# A minibinder against a PemK/MazF family toxin

This site on a type II toxin-antitoxin PemK/MazF family toxin from Acetobacteraceae posed a mixed chemical problem. Leucine and phenylalanine side chains lay beside polar loops, so a binder had to cover greasy surface while accommodating groups that otherwise hydrogen-bond with water. All structures and binding effects described here were predicted by a model and are not experimental findings.

Target sequence: MRRGDIVLIADRGGGDYAGKPRPAVIVQSELFPETNSITLCLLTTHMSGAPLLRVAVEPGERSGLRNTSHIQIEKLTTIRRDRVAATIGRISTEESLALNRSLAVFLGFG

Starting binder, 74 residues: MSRRERAERAIEILERLLEANPGEEPDFKAAVRRFAEALRRGDEEGMREEFIRILDAYGEREPFLAAVMQMAMQ

Co-folded model of the target and the binder:
Amino acid sequence: MRRGDIVLIADRGGGDYAGKPRPAVIVQSELFPETNSITLCLLTTHMSGAPLLRVAVEPGERSGLRNTSHIQIEKLTTIRRDRVAATIGRISTEESLALNRSLAVFLGFG
Amino acid sequence: MSRRERAERAIEILERLLEANPGEEPDFKAAVRRFAEALRRGDEEGMREEFIRILDAYGEREPFLAAVMQMAMQ
């Protein structure tokens, strides 16, 4: 698993009402493969009223997504690595640059 | 932003978060302070050790802090 990977998160032992896997983008640096947990941002197909906290990801073969999705910058989540069920694709270079800028602004570095 | 400027900004953010949350567990606060001291000294091994400890023990509760630490180490 590497920064920029698009993954599906399994609901281990607990129920989400929807019961379906959640797509997410790995934002954790690949310099830390030894951690038991991993930091990521959730993806959504829903456009909210917070467009500055959204980074668009194109659907298709590279991403593995069926619909245009958005990285939810404020939905930073750290989970156990064993909750990652599958890697389905990657974000593009342009999407990664947008992610980096949005995270820096959100976290107070920009 | 230079690496030095990023480190200084990260230290400011971490100290403000500790000040705003004085009721946090002593072990968590101590680990964050050790990370900030390592960052101030440029101690990359110390930063790495404390980041791994914090992420695995506290990351599910404090993903914002984990993200700030990662930004600081870039």

Each design was made from the current lead, the best binder up to that point, and compared with it.

## Helices 3 and 4 against the target's strands and helix

The Leu55Thr, Pro63Tyr and Gln74Asp variant showed poorer predicted binding than the starting binder. Binder Leu55 in helix 3 had rested on target Thr35, Ser37 and Thr78, Pro63 in helix 4 had covered target Leu76 and Thr77, and terminal Gln74 had grazed target Arg3. The variant could not be placed reliably, and no mutation could be singled out.

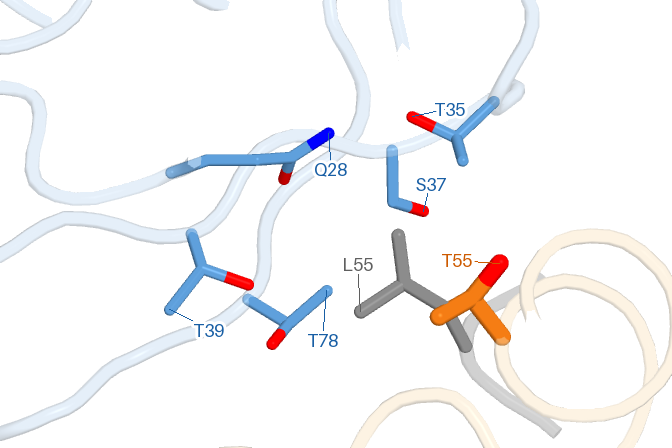
Leu55Thr, with the old side chain gray, the new one orange, and target residues including Thr35, Ser37 and Thr78 blue. Dashes in these pictures mark polar contacts in a single prediction; the text counts only contacts that most of the models share.

The computed outcome of Met71His for engagement of the target was a loss. The helix 4 methionine had lain against target Ala104 and Phe109. A more polar, less flexible histidine may have suited that patch less well in this background, although its placement was uncertain.

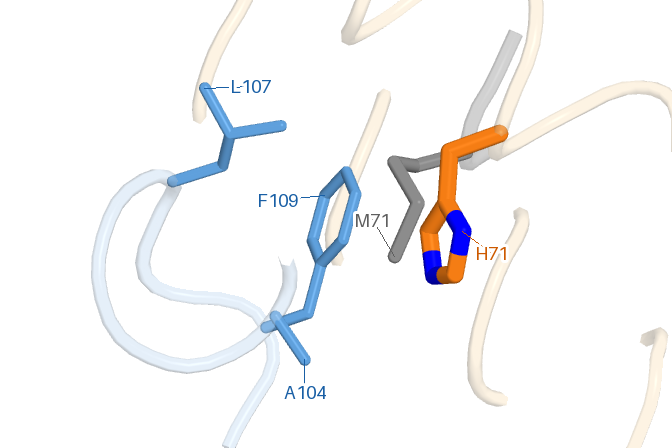
Met71His beside target Ala104, Leu107 and Phe109.

Given Ala66Val, the variant was expected to far surpass the current lead in binding the target. This helix 4 position only brushed target Thr39 before and after, so its contacts did not explain the gain. Val66 was carried forward.

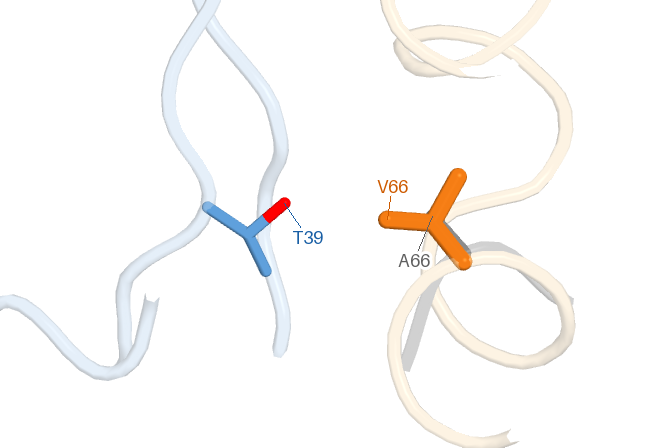
Ala66Val beside target Thr39.

The Ala67Met variant showed much poorer modelled binding. Binder Ala67 in helix 4 had sat against target Leu76 and Leu107, and no dependable complex emerged with methionine. The longer side chain may have been hard to accommodate with the rest of the binder unchanged.

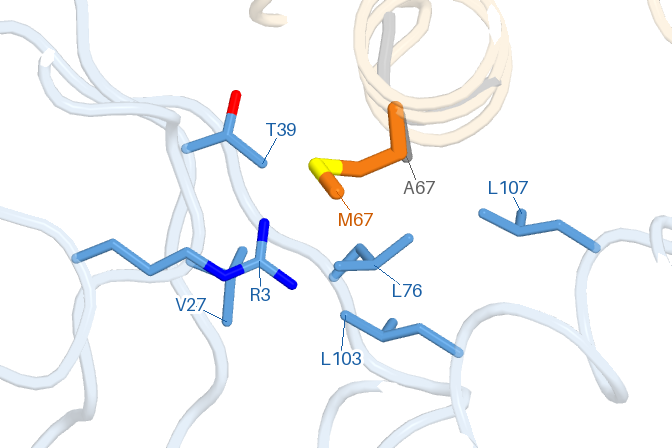
Ala67Met among target Val27, Thr39, Leu76 and Leu107.

The predicted outcome of combining Leu55Val, Ala67Met and Met71His was an improvement, and this design became the current lead. Binder Val55 kept the leucine's contacts with target Thr35 and Ser37. Met67 retained target Leu76 and Leu107 and also reached Val27 and Thr39, while His71 stayed on target Phe109 but gave up Leu103 and Ala104.

Ala67Met and Met71His had each been unfavorable alone. One inference is that shortening a side chain at binder position 55 or 71 let Met67 settle into its largely hydrophobic pocket, but the gain could be credited only to the combination.

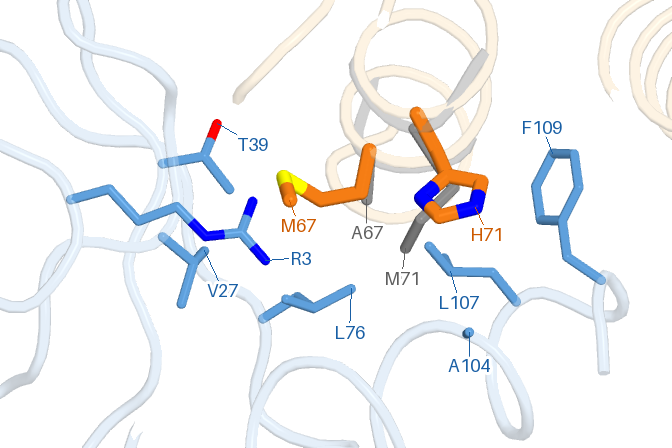
Ala67Met and Met71His with target Val27, Thr39, Leu76, Ala104, Leu107 and Phe109.

Given Asp56Glu, Pro63Val and Phe64Tyr, the variant was expected to fall far short of the current lead in binding. Binder Asp56 in helix 3 had hydrogen-bonded to the backbone of target Asn36 and Ser37. In helix 4, Pro63 had met target Leu76 and Thr77, and Phe64 had met target Phe106 and Leu107. Without a trustworthy complex, the effects of the longer acid, the lost proline ring and the added hydroxyl could not be told apart.

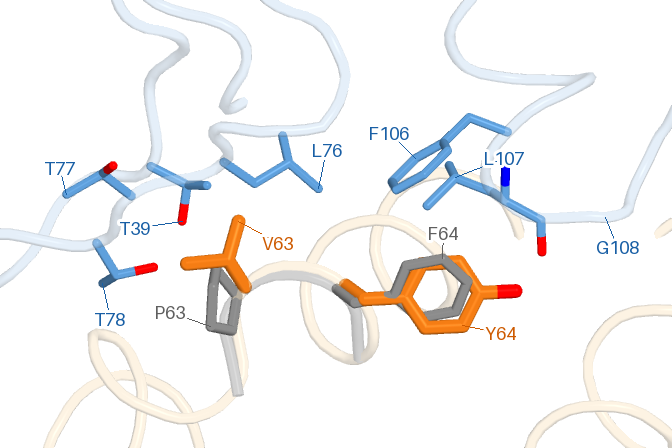
Pro63Val and Phe64Tyr laid onto the earlier design's pose, near target Leu76, Thr77, Phe106 and Leu107.

## Loop contacts and the start of helix 4

The Phe51Tyr variant showed much poorer predicted binding. Binder Phe51 in helix 3 had made an aromatic contact with target Phe32, and the variant's position on the target was unresolved. Tyrosine preserved the ring, so the cost may have come from burying a hydroxyl without a partner.

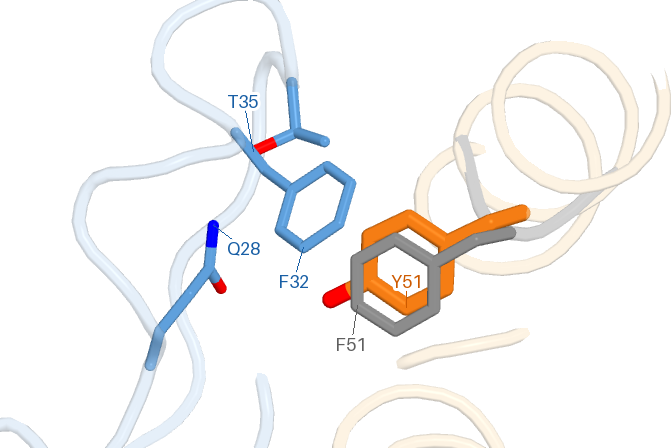
Phe51Tyr beside target Gln28, Phe32 and Thr35.

The modelled outcome of Arg6Gln, Arg9Val and Gly59Glu for target engagement was a large loss. Both helix 1 arginines had lain against target Phe109, and Arg9 had hydrogen-bonded to the backbone of target Gly108. The backbone of binder Gly59 in helix 3 had bonded to target Thr78. Lost arginine contacts or crowding by glutamate were both plausible causes, but no reliable structure distinguished them.

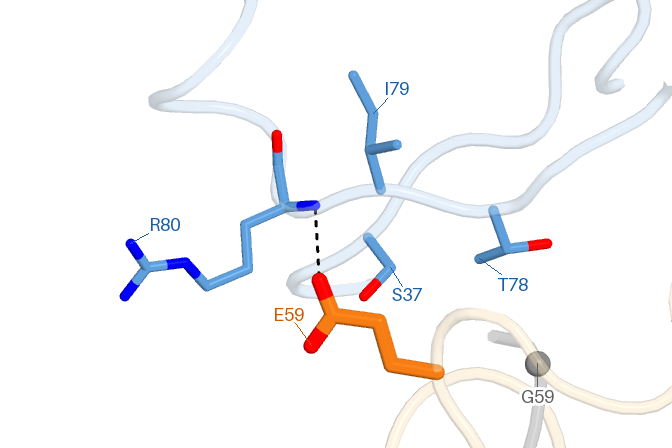
Gly59Glu near target Ser37, Thr78, Ile79 and Arg80.

Given Pro63Phe, the variant was expected to bind far less well than the current lead. The binder's compact proline had fitted against target Leu76 and Thr77, whereas phenylalanine gave no clear arrangement. Proline suits the start of a helix, and a need for its shape or rigidity would also fit the losses of the designs containing tyrosine or valine here.

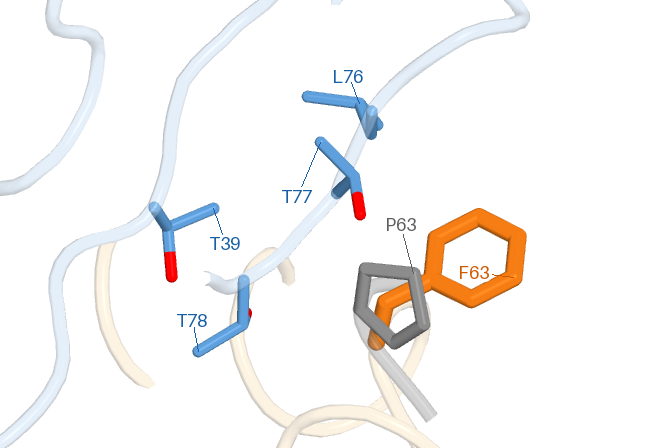
Pro63Phe against target Leu76, Thr77 and Thr78.

The Ile52Leu variant showed much poorer computed binding. Binder Ile52 in helix 3 had leaned on target loop residues Glu34 and Thr35, and the leucine's contacts could not be established. Because these side chains are isomers, the result suggested that the position of the branch mattered.

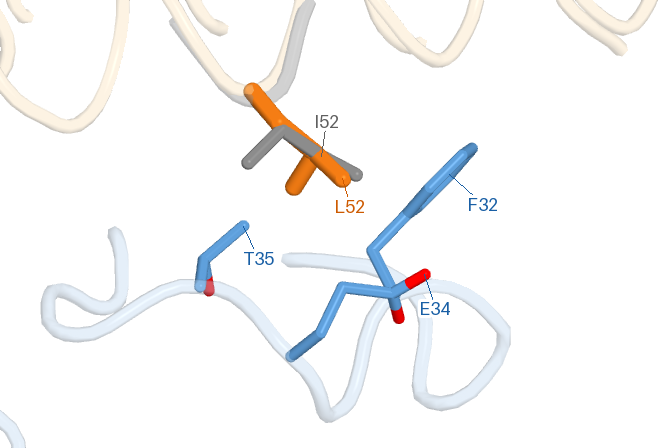
Ile52Leu laid onto the earlier design's pose, beside target Phe32, Glu34 and Thr35.

The predicted outcome of Phe51Ser for engagement was a large loss. Serine removed the binder ring that had met target Phe32, and no convincing complex was obtained. Together with the tyrosine result, this pointed to a need for a large, fully nonpolar side chain.

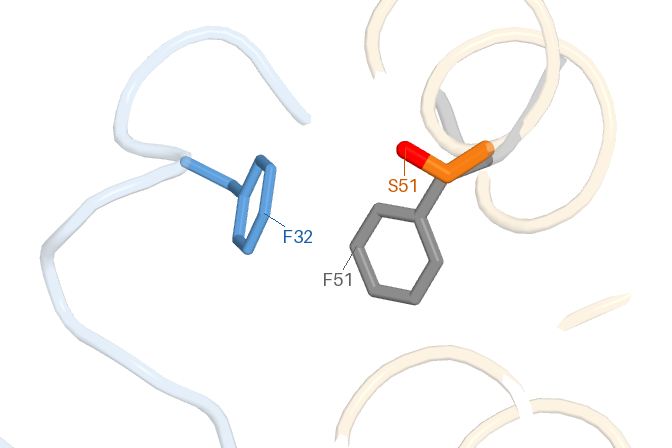
Phe51Ser laid onto the earlier design's pose, opposite target Phe32.

## The hydrophobic center and its flanking loops

Given Met67Gly, the variant was expected to fall well below the current lead in binding. Binder Met67 had spanned target Val27, Thr39, Leu76 and Leu107. The glycine variant could not be positioned with confidence, but it probably left that pocket empty and may also have loosened helix 4.

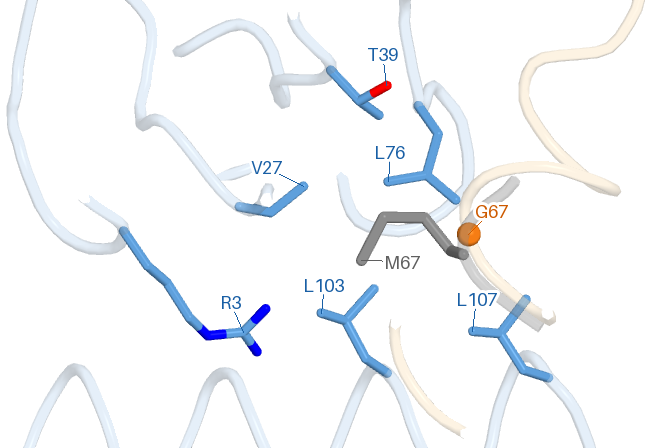
Met67Gly among target Val27, Thr39, Leu76 and Leu107.

The Phe64Tyr variant, this time with no accompanying mutations, showed much poorer predicted binding. Binder Phe64 had nestled against target Phe106 and Leu107, whose side chains offer no hydrogen-bond partner. The tyrosine's placement was uncertain, but stripping water from its hydroxyl there would probably be costly.

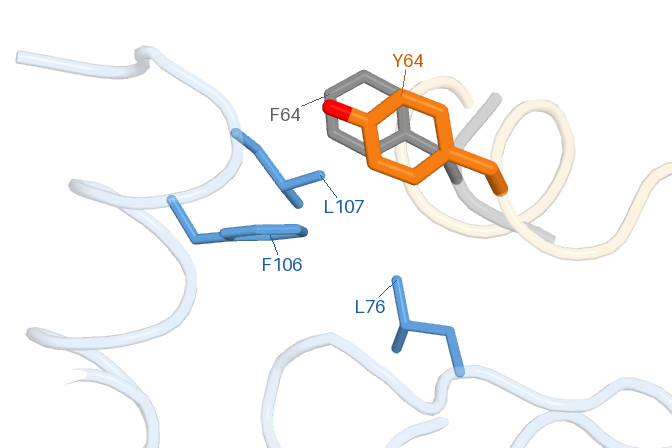
Phe64Tyr beside target Leu76, Phe106 and Leu107.

The computed outcome of Ile52Tyr for target engagement was a large loss. The isoleucine's fit against target Glu34 and Thr35 gave way to an ill-defined complex. As with leucine, a shape mismatch was a reasonable inference, here with added bulk.

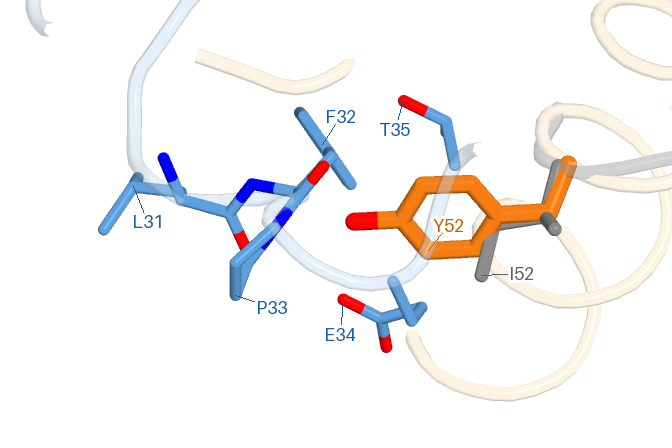
Ile52Tyr laid onto the earlier design's pose, along target Leu31 to Thr35.

Given Ala10Gly, the variant was expected to surpass the current lead in binding by a wide margin, and it was carried forward. Binder Ala10 in helix 1 had pressed on target Phe109, which glycine only skimmed. Elsewhere, binder His71 gained contact with target Ala104, and binder Ala72 with target Phe109. Removing the methyl group may have let this end of the target settle closer to helix 4, outweighing glycine's usual cost in a helix.

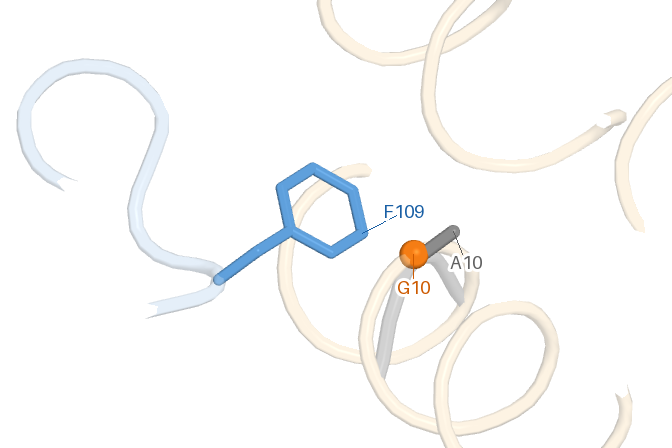
Ala10Gly beside target Phe109.

The Val55Ser, Phe64Ala and Met67Leu variant showed much poorer modelled binding. Binder Ser55 traded packing against target Thr35 and Ser37 for a backbone hydrogen bond to Ser37. Ala64 lost target Phe106 and scarcely reached Leu76 and Leu107, while Leu67 kept the methionine's partners and added target Leu103.

Elsewhere, binder Phe51 gained target Thr35 and binder Asp56 gained a hydrogen bond to target Ser37, but binder Met1 and His71 lost target Phe109 and Ala104, respectively. The new contacts apparently did not repay the lost hydrophobic packing, though no single mutation could be blamed.

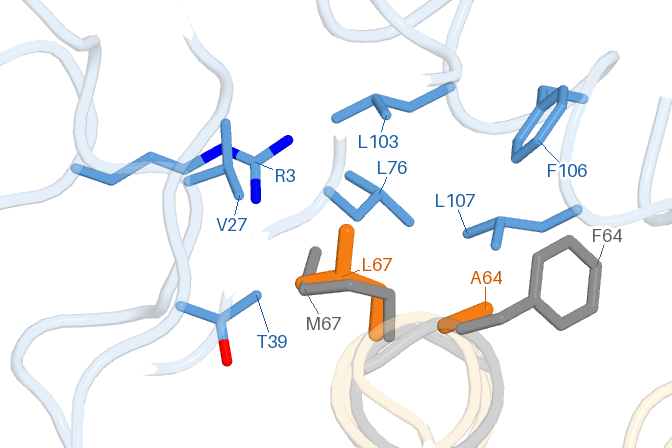
Met67Leu and Phe64Ala with target Val27, Thr39, Leu76, Leu103, Phe106 and Leu107.

## The interface as a whole

The best design overall carried Ala10Gly, Leu55Val, Ala66Val, Ala67Met and Met71His. It was predicted to bind far better than the starting binder, and its interface was modelled with confidence.

Final sequence: MSRRERAERGIEILERLLEANPGEEPDFKAAVRRFAEALRRGDEEGMREEFIRIVDAYGEREPFLVMVMQHAMQ

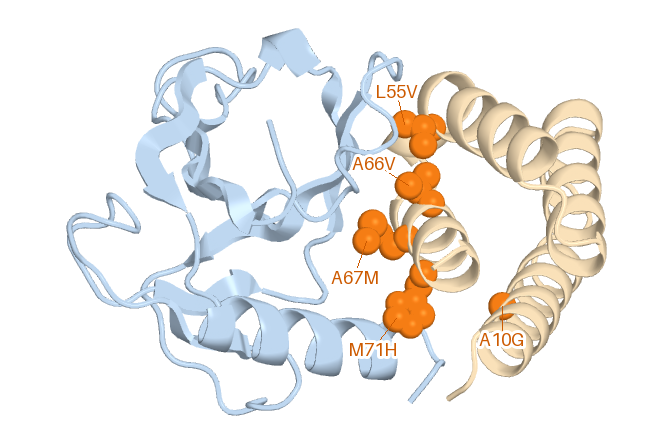
The whole final complex, with the target pale blue, the binder pale orange, and side chains that differ from the start as orange spheres.

The predictions favored a mainly nonpolar helix 4 face, with Pro63 on target Leu76 and Thr77, Phe64 on target Phe106 and Leu107, and valine at position 66. Long, flexible Met67 was favored in the pocket between target Val27, Thr39, Leu76 and Leu107, but only when it arrived with Val55 and His71. Around target Phe109, they favored glycine at binder position 10, while binder Arg6, Arg9, Ile13, Val68, His71 and Ala72 supplied packing.

Along the target's loop, the favored design placed Phe51 against target Phe32, with beta-branched Ile52 and Val55 around target Thr35. It retained a salt bridge from binder Arg48 to target Glu34, along with hydrogen bonds from binder Arg9, Arg48, Asp56 and Gln70 to the target backbone, although none of these polar contacts was tested alone.

The predictions argued against hydroxyl groups at binder positions 51 and 64, replacing Pro63, reshaping Ile52, and removing the side chain at position 67. Overall, they favored closely fitted nonpolar side chains, judged in combination with their neighbors.